# A minibinder for a putative conserved protein from Rhizobium

Target, a putative conserved protein from Rhizobium: MDRKAFYDTLRGSVLFPNGFSTDQVKGIEALLDAAKSLAADEMAYVLATAYHETATTMEPIAEYGKGKGRKYGVPGRNGGQVPYGRGFVQTTWDPNYERTDRELGLGGRLIASYNLLLTDIAIAAQPRAYSPPILPRIPPEE

Starting minibinder: MDVRTFLFAFELFGMINPRELRREPKDGRDYERFFRKLRRVLRRIQRKGLSPEEAKEALRRFLREV

Co-folded model of the target and the binder:
Amino acid sequence: MDRKAFYDTLRGSVLFPNGFSTDQVKGIEALLDAAKSLAADEMAYVLATAYHETATTMEPIAEYGKGKGRKYGVPGRNGGQVPYGRGFVQTTWDPNYERTDRELGLGGRLIASYNLLLTDIAIAAQPRAYSPPILPRIPPEE
Amino acid sequence: MDVRTFLFAFELFGMINPRELRREPKDGRDYERFFRKLRRVLRRIQRKGLSPEEAKEALRRFLREV
Repeated sequence: MDRKAFYDTLRGSVLFPNGFSTDQVKGIEALLDAAKSLAADEMAYVLATAYHETATTMEPIAEYGKGKGRKYGVPGRNGGQVPYGRGFVQTTWDPNYERTDRELGLGGRLIASYNLLLTDIAIAAQPRAYSPPILPRIPPEE
Repeated sequence: MDVRTFLFAFELFGMINPRELRREPKDGRDYERFFRKLRRVLRRIQRKGLSPEEAKEALRRFLREV
């Protein structure tokens, strides 16, 4: 994709009225790199999800409150880790972390450390093209 | 990938609050159907030259129905 056209078009727009911070550019670049094989509409949906889920920061963040008061906000089945929202797309729930590990081919690395979605921006940026439970905070079915 | 189609879609999605999404996908095939239908809506909006307000309403209606 022509990334100059991306920034030139969106700078000063409704979504980025004050342009782009250095951290936003890093996040946007990581998302564009990870989504480069997606169809344009899928990529747009992924980036828009990240825009809203990260409160416009475009950084792979932990959800505010780290799950306190939520059904998923308790130690889960993967080493007692709490499956609260992390990353650009706010991956939430043990089954969604497990699916993300499997579908990204991480060999158990994400299950071993949910915080990987906060510390590895390239991994955090790799949403599933067809799997909403990886992107949104939808409770998985059993 | 067509940069203009991407920028058009991204701007429209960004103007719609995702908390207005009421439908939860049941599985991956359901999610694929969502994107297939979404592509049709976006292409129709672009072809008809809808105003930003008309495009936003069309997309909002689509999201309520899926």

All structures and binding outcomes described here were predicted by computation rather than measured.

## The binder's first helix

The first step, Phe6Leu + Ala9Tyr, was predicted to bind better than the starting design. Leu6 kept most of the old ring's hydrophobic contacts, with target Met1, Phe6, Met43 and Ala44. Ala9 had only grazed target Ala44, whereas the longer Tyr9 lay against target Asp41. Either mutation could have supplied the gain, and both entered the parent sequence, the best design so far.

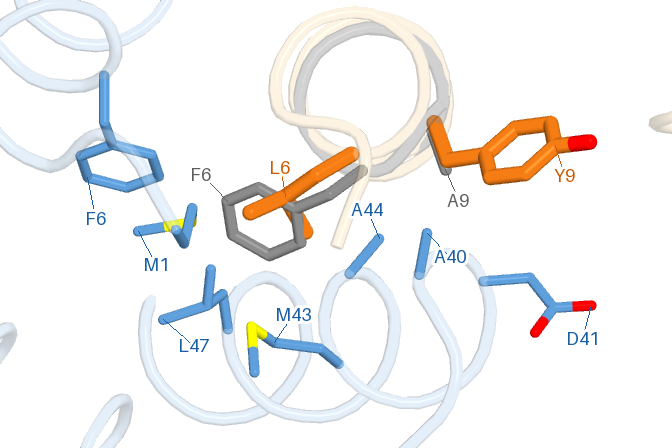
Phe6Leu + Ala9Tyr near target Phe6, Asp41, Met43 and Ala44, with old side chains gray, new ones orange and target residues blue. These views use one predicted model apiece and draw its polar contacts as dashes; the description keeps to bonds found in a majority of the models.

Next came Ile16Leu, which improved predicted binding. Both side chains, in the loop just past the helix, merely brushed target His52, so the contacts did not explain the gain. Leu16 joined the parent sequence.

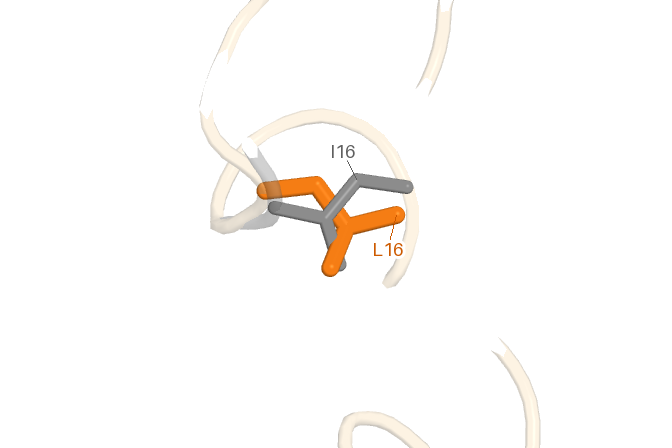
Ile16Leu, with no target residue near enough to be drawn.

Under Leu6Met + Tyr9His + Leu21Asp + Lys26Leu, modelled binding was far worse, and the parent sequence stood. The binder could not be placed with confidence. Loop residue Leu21 had rested on target Tyr45 and Ala48, where burying a carboxylate would plausibly be costly, but any of the mutations could have contributed.

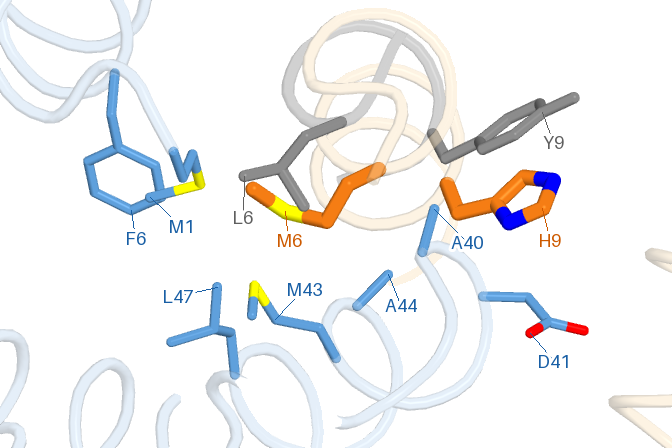
Leu6Met + Tyr9His near target Phe6, Asp41, Met43 and Ala44.

Predicted affinity fell steeply with Leu7Met + Phe13His, and the pair was dropped. Again no reliable pose emerged. Leu7 had covered target Phe6, Thr9 and Leu10, and Phe13 had covered target Ala44, Tyr45 and Ala48. A polar imidazole may have suited that largely nonpolar surface poorly.

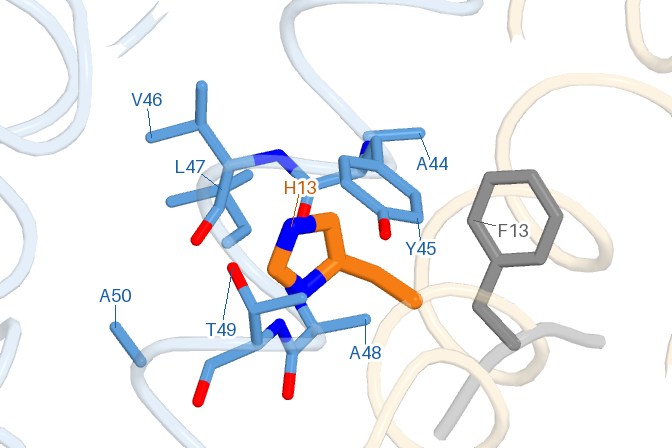
Phe13His overlaid on the parent pose, near target Ala44, Tyr45 and Ala48.

Met1Tyr + Phe13Leu was expected to bind far less well than the parent sequence and was not kept. Tyr1, at the binder's tip, lost target Met43 and lay on target Ala39 and Ala40. Leu13 lost target Ala48 but retained the backbone hydrogen bond to target His52. The two effects could not be separated.

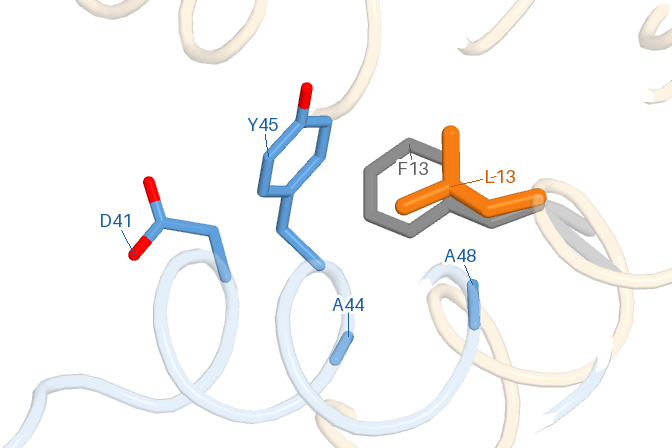
Phe13Leu beside target Asp41, Ala44, Tyr45 and Ala48.

## The second helix and the target's acidic patch

The next step, Met15Trp + Arg39Val, greatly weakened predicted binding and was discarded. Met15 had touched target Val14, but Trp15 found no steady partner. Val39 could not form the arginine's salt bridges to target Asp41 and Glu42. The binder shifted and its Arg43 took over those bridges, so lost charge pairing alone seemed an incomplete explanation.

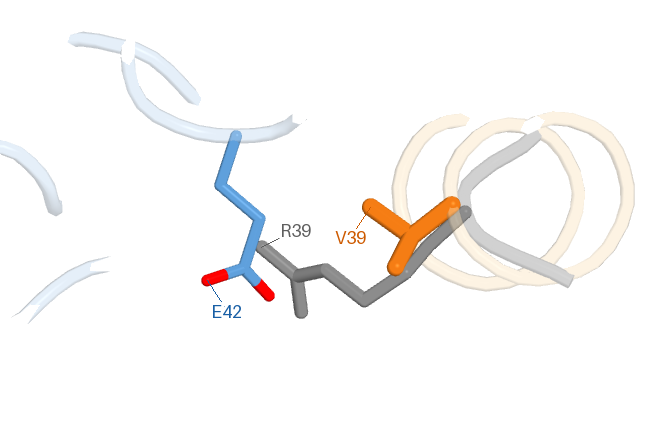
Arg39Val near target Glu42, with the old binder overlaid on the new pose.

With Val3Ser + Arg22Phe + Leu38Phe + Leu42Met, computed binding was much poorer, leaving the parent sequence in place. Ser3 lost target Phe6, and Phe22 traded a salt bridge with target Glu53 for contact with target Tyr45. Binder positions 21, 35 and 38 all lost that tyrosine, suggesting that the new ring was a poor substitute for their packing.

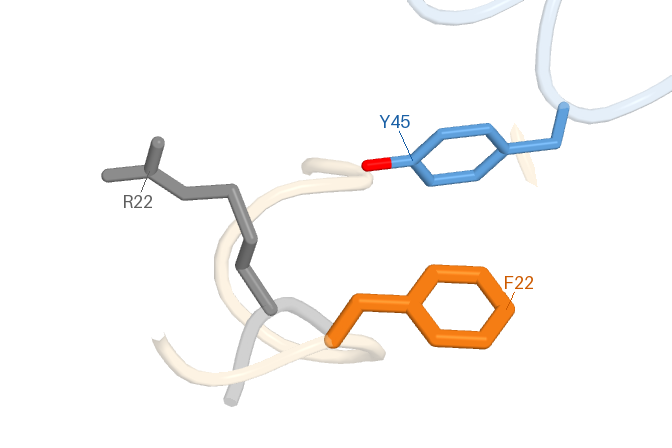
Arg22Phe near target Tyr45, with the old binder overlaid on the new pose.

Predicted affinity rose with Phe13Leu + Leu21Phe + Phe35Met + Arg39Glu, and all were carried forward. Leu13 gave up target Tyr45, while Phe21 held target Tyr45 and Ala48 and extended to Thr49 and His52. Met35 stayed on target Glu42 and Tyr45. Glu39 replaced salt bridges with a like charge beside target Asp41, normally a penalty. Better-fitting hydrophobic side chains may have outweighed it, though no mutation was isolated here.

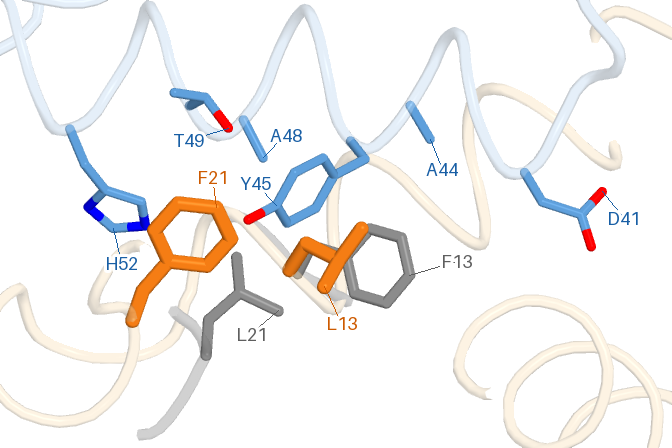
Phe13Leu + Leu21Phe against target Ala44, Tyr45, Ala48, Thr49 and His52.

Tyr9Asp + Glu39Arg was predicted to bind about as well as the new parent sequence, which was retained. Arg39 restored a salt bridge to target Asp41, while Asp9 lost target Ala40 and brought its own negative charge to Asp41. The effects may have cancelled, or both may have been small.

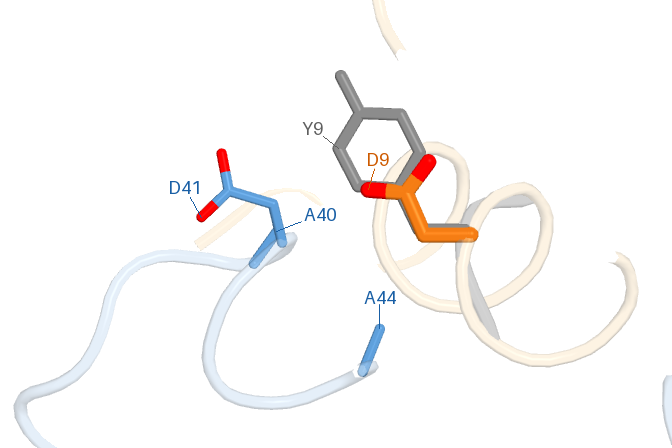
Tyr9Asp near target Ala40, Asp41 and Ala44.

## The hydrophobic face around target Ala44 and Ala48

Then came Leu13Phe + Glu39Arg, which weakened modelled binding and was set aside. Phe13 regained target Tyr45 and Arg39 bridged to target Asp41 and Glu42, although Tyr9 lost target Ala40. A richer set of contacts did not make a better predicted interface.

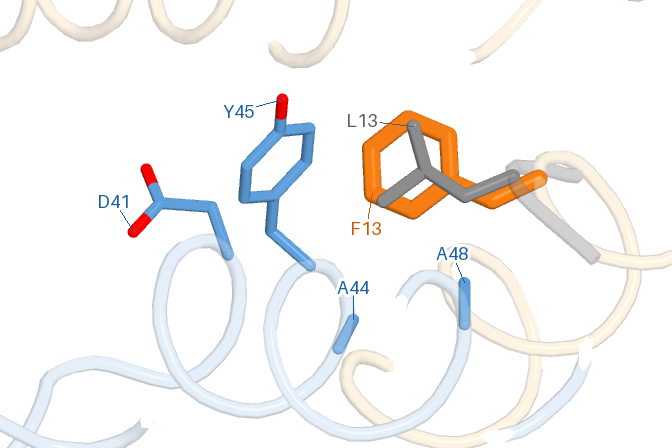
Leu13Phe among target Asp41, Ala44, Tyr45 and Ala48.

Under Leu13Phe alone, predicted binding was far worse, so Leu13 stayed. The ring reached target Tyr45, but the pose moved and Phe21 came away from target Tyr45 and Ala48. In this background the larger side chain probably crowded the interface. The milder loss in the previous step suggested that Arg39 had partly compensated.

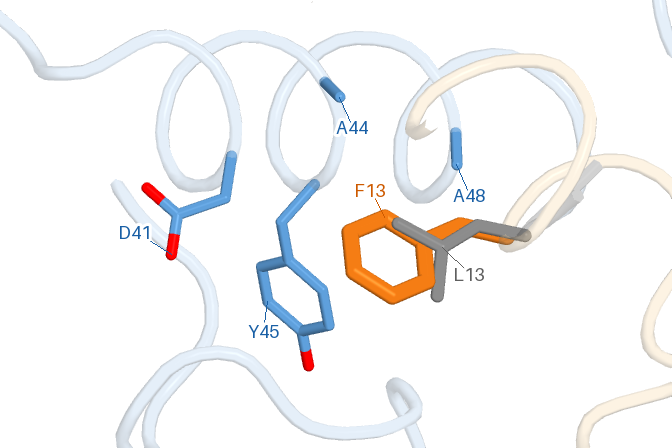
Leu13Phe on its own, near target Ala44, Tyr45 and Ala48.

Computed affinity dropped sharply with Leu7Pro + Arg23Tyr + Met35Lys + Leu38Arg, and none was kept. Pro7 retained leucine's partners, though proline tends to distort a helix. Tyr23 lost the arginine's salt bridge to target Glu53 and its hydrogen bonds to the backbone of target Val89 and Tyr130. Lys35 and Arg38 both left target Tyr45 as the binder shifted, and a new bridge from Arg38 to target Asp41 apparently did not make up for the losses.

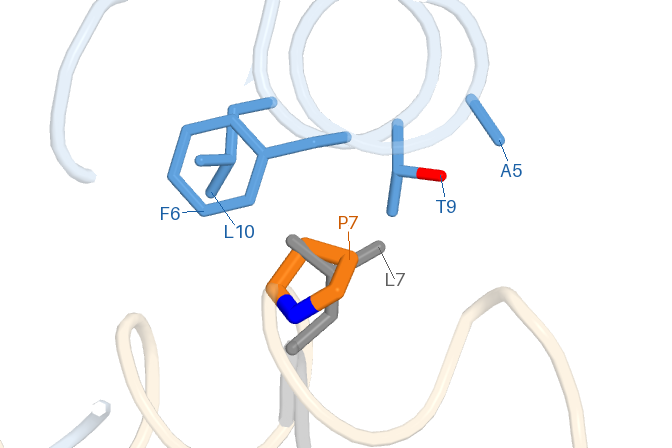
Leu7Pro beside target Ala5, Phe6, Thr9 and Leu10.

Leu7Ser + Phe10Met + Lys26Gly + Met35Lys was expected to bind far more weakly than the parent sequence, which remained unchanged. Phe10 had sat among target Phe6, Leu10, Leu15, Phe16, Ala44, Leu47 and Ala48, and Met10 no longer reached Leu10 or Ala48. Ser7 lost target Phe6, while Lys35 exchanged target Tyr45 for a salt bridge with target Glu42. Thinner hydrophobic packing was a likely cause.

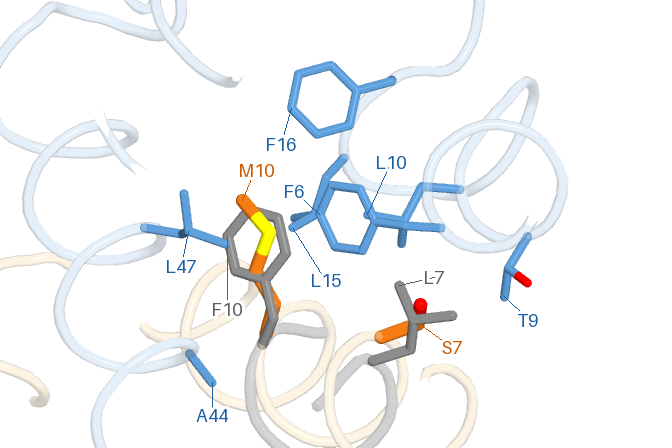
Phe10Met + Leu7Ser near target Phe6, Leu10, Leu15, Phe16 and Leu47.

The following step, Leu13Phe + Phe21Leu, made predicted binding far worse and was dropped. The binder moved, Phe13 lacked the backbone hydrogen bond to target His52, and Leu21 had no stable contact. Earlier parent sequences had carried this very pair, so its effect seemed to depend on positions 35 and 39. Crowding between two rings could not be the whole story at position 13.

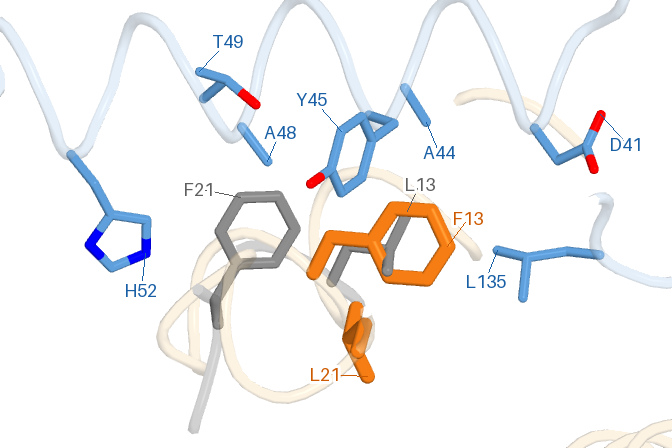
Leu13Phe + Phe21Leu near target Ala44, Tyr45, Ala48 and His52.

## The connecting loop and its neighbors

With Met15Tyr + Phe21Gln + Gly28Glu + Met35Asn, modelled binding was much weaker, and the parent sequence held. No dependable pose was found. Phe21 and Met35 had both lain on target Tyr45, and polar amides were probably poor replacements there, although the other mutations could have shared the blame.

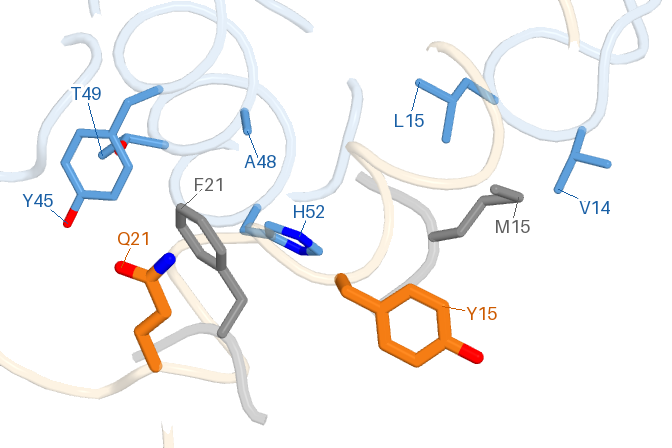
Phe21Gln + Met15Tyr overlaid on the parent pose, near target Val14, Tyr45, Ala48 and His52.

Predicted affinity declined steeply with Phe21Leu + Arg23Lys + Pro25Phe + Tyr31Arg, which was discarded. The pose changed. Lys23 kept the charge but none of the arginine's interactions, and position 25 lost its backbone hydrogen bond to target Ser131. Tyr31 had hydrogen-bonded to target Glu42 and leaned on target Tyr45 and Arg128, whereas Arg31 only skimmed target Pro133 and Ile134.

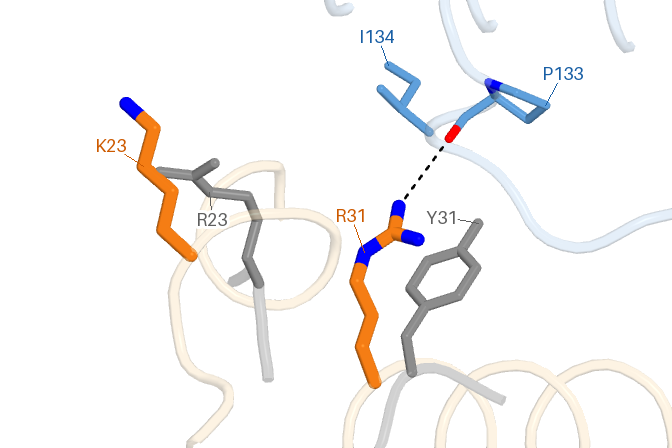
Tyr31Arg + Arg23Lys near target Pro133 and Ile134, with the old binder overlaid on the new pose.

Arg23Trp was predicted to bind less well than the parent sequence, so Arg23 stayed. Trp23 lay on target Thr49 and Glu53 and made a backbone hydrogen bond with target Tyr45, but lost the salt bridge and the bonds to target Val89 and Tyr130. This single mutation suggested that the site favored a guanidinium group, which can pair with a carboxylate and donate to backbone oxygens at once.

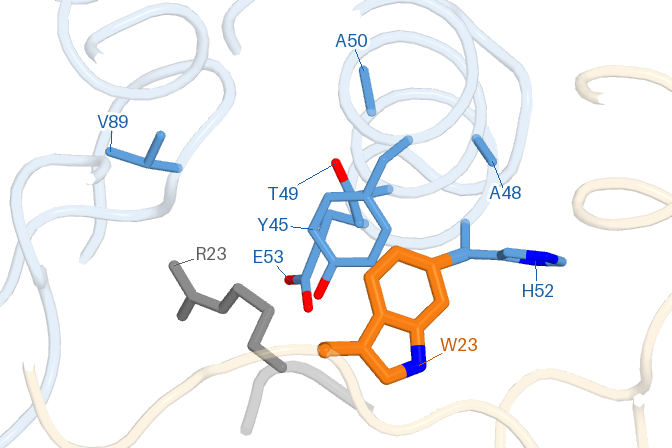
Arg23Trp near target Tyr45, Thr49, Glu53 and Val89.

Next was Arg23Leu + Tyr31Arg, which lowered computed affinity and was not adopted. Leu23 made no lasting contact. Arg31 left target Glu42 and Tyr45 for target Tyr130 and a hydrogen bond to target Ser131. The result fitted a preference for Arg23, though position 31 could also have mattered.

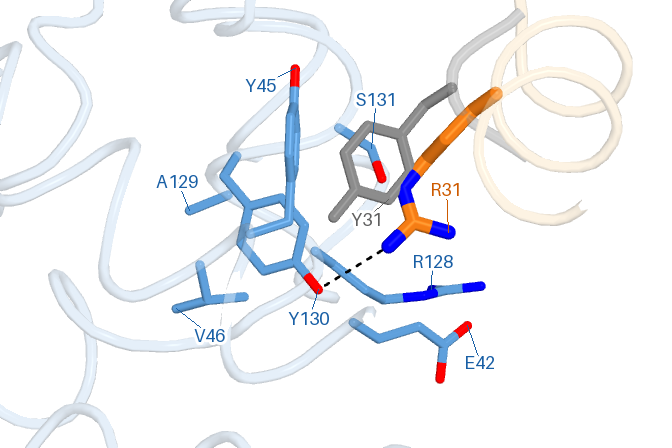
Tyr31Arg near target Glu42, Tyr45, Tyr130 and Ser131.

Under Phe21Leu + Glu39Arg, predicted binding was about the same, and the parent sequence was kept. Leu21 held target Tyr45, Ala48 and His52 but lost Thr49, while Arg39 bridged to target Asp41. Phenylalanine was thus dispensable at position 21, at least alongside Arg39.

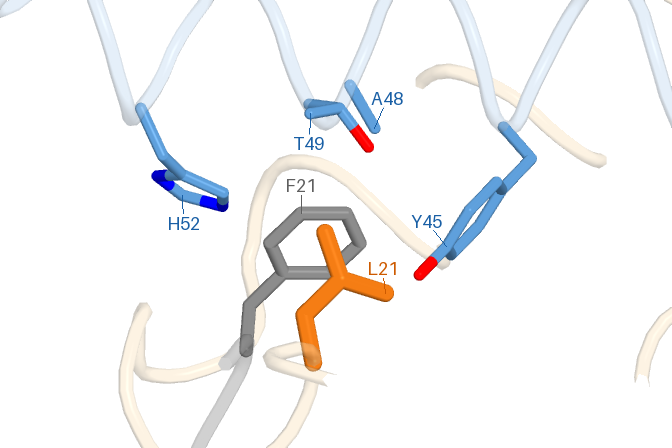
Phe21Leu against target Tyr45, Ala48, Thr49 and His52.

## What this target wants from a binder

The best design carried Phe6Leu + Ala9Tyr + Phe13Leu + Ile16Leu + Leu21Phe + Phe35Met + Arg39Glu. It was predicted to bind far better than the starting design, with a confidently modelled interface.

Final minibinder: MDVRTLLFYFELLGMLNPREFRREPKDGRDYERFMRKLERVLRRIQRKGLSPEEAKEALRRFLREV

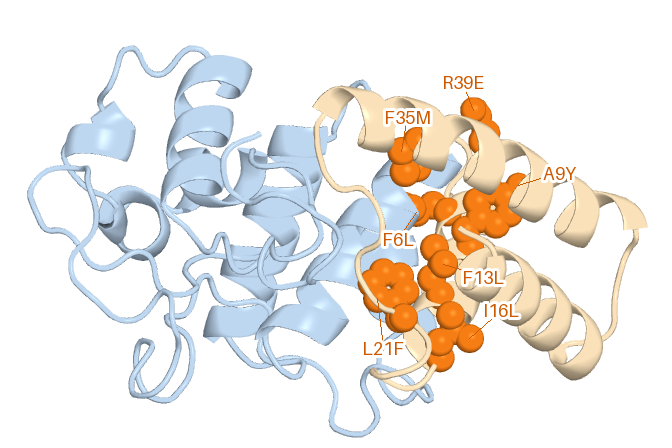
The final complex, with the target pale blue, the binder pale orange and side chains that differ from the start as orange spheres.

The predictions favored a hydrophobic first helix, with binder Leu6, Leu7 and Phe10 covering the surface around target Phe6, Leu10, Ala44 and Leu47. In the final background, binder position 13 preferred leucine to phenylalanine over target Ala44 and Ala48. Leucine also beat isoleucine at binder position 16, for reasons the contacts left open.

Around target Tyr45, the favored designs placed phenylalanine or leucine at binder position 21, supported by Tyr31, Phe34, Met35 and Leu38. The best-supported polar anchor was binder Arg23, linking target Glu53 to the backbone of target Val89 and Tyr130. Charge at binder position 39 mattered less consistently, since restoring arginine opposite target Asp41 never produced a design that beat the parent sequence.

The predictions argued against replacing Arg23, enlarging Leu13, or putting polar or charged side chains into the hydrophobic contacts, although that last lesson rested on combined mutations. Designs that gained a salt bridge while giving up packing on target Tyr45 were predicted to bind far worse.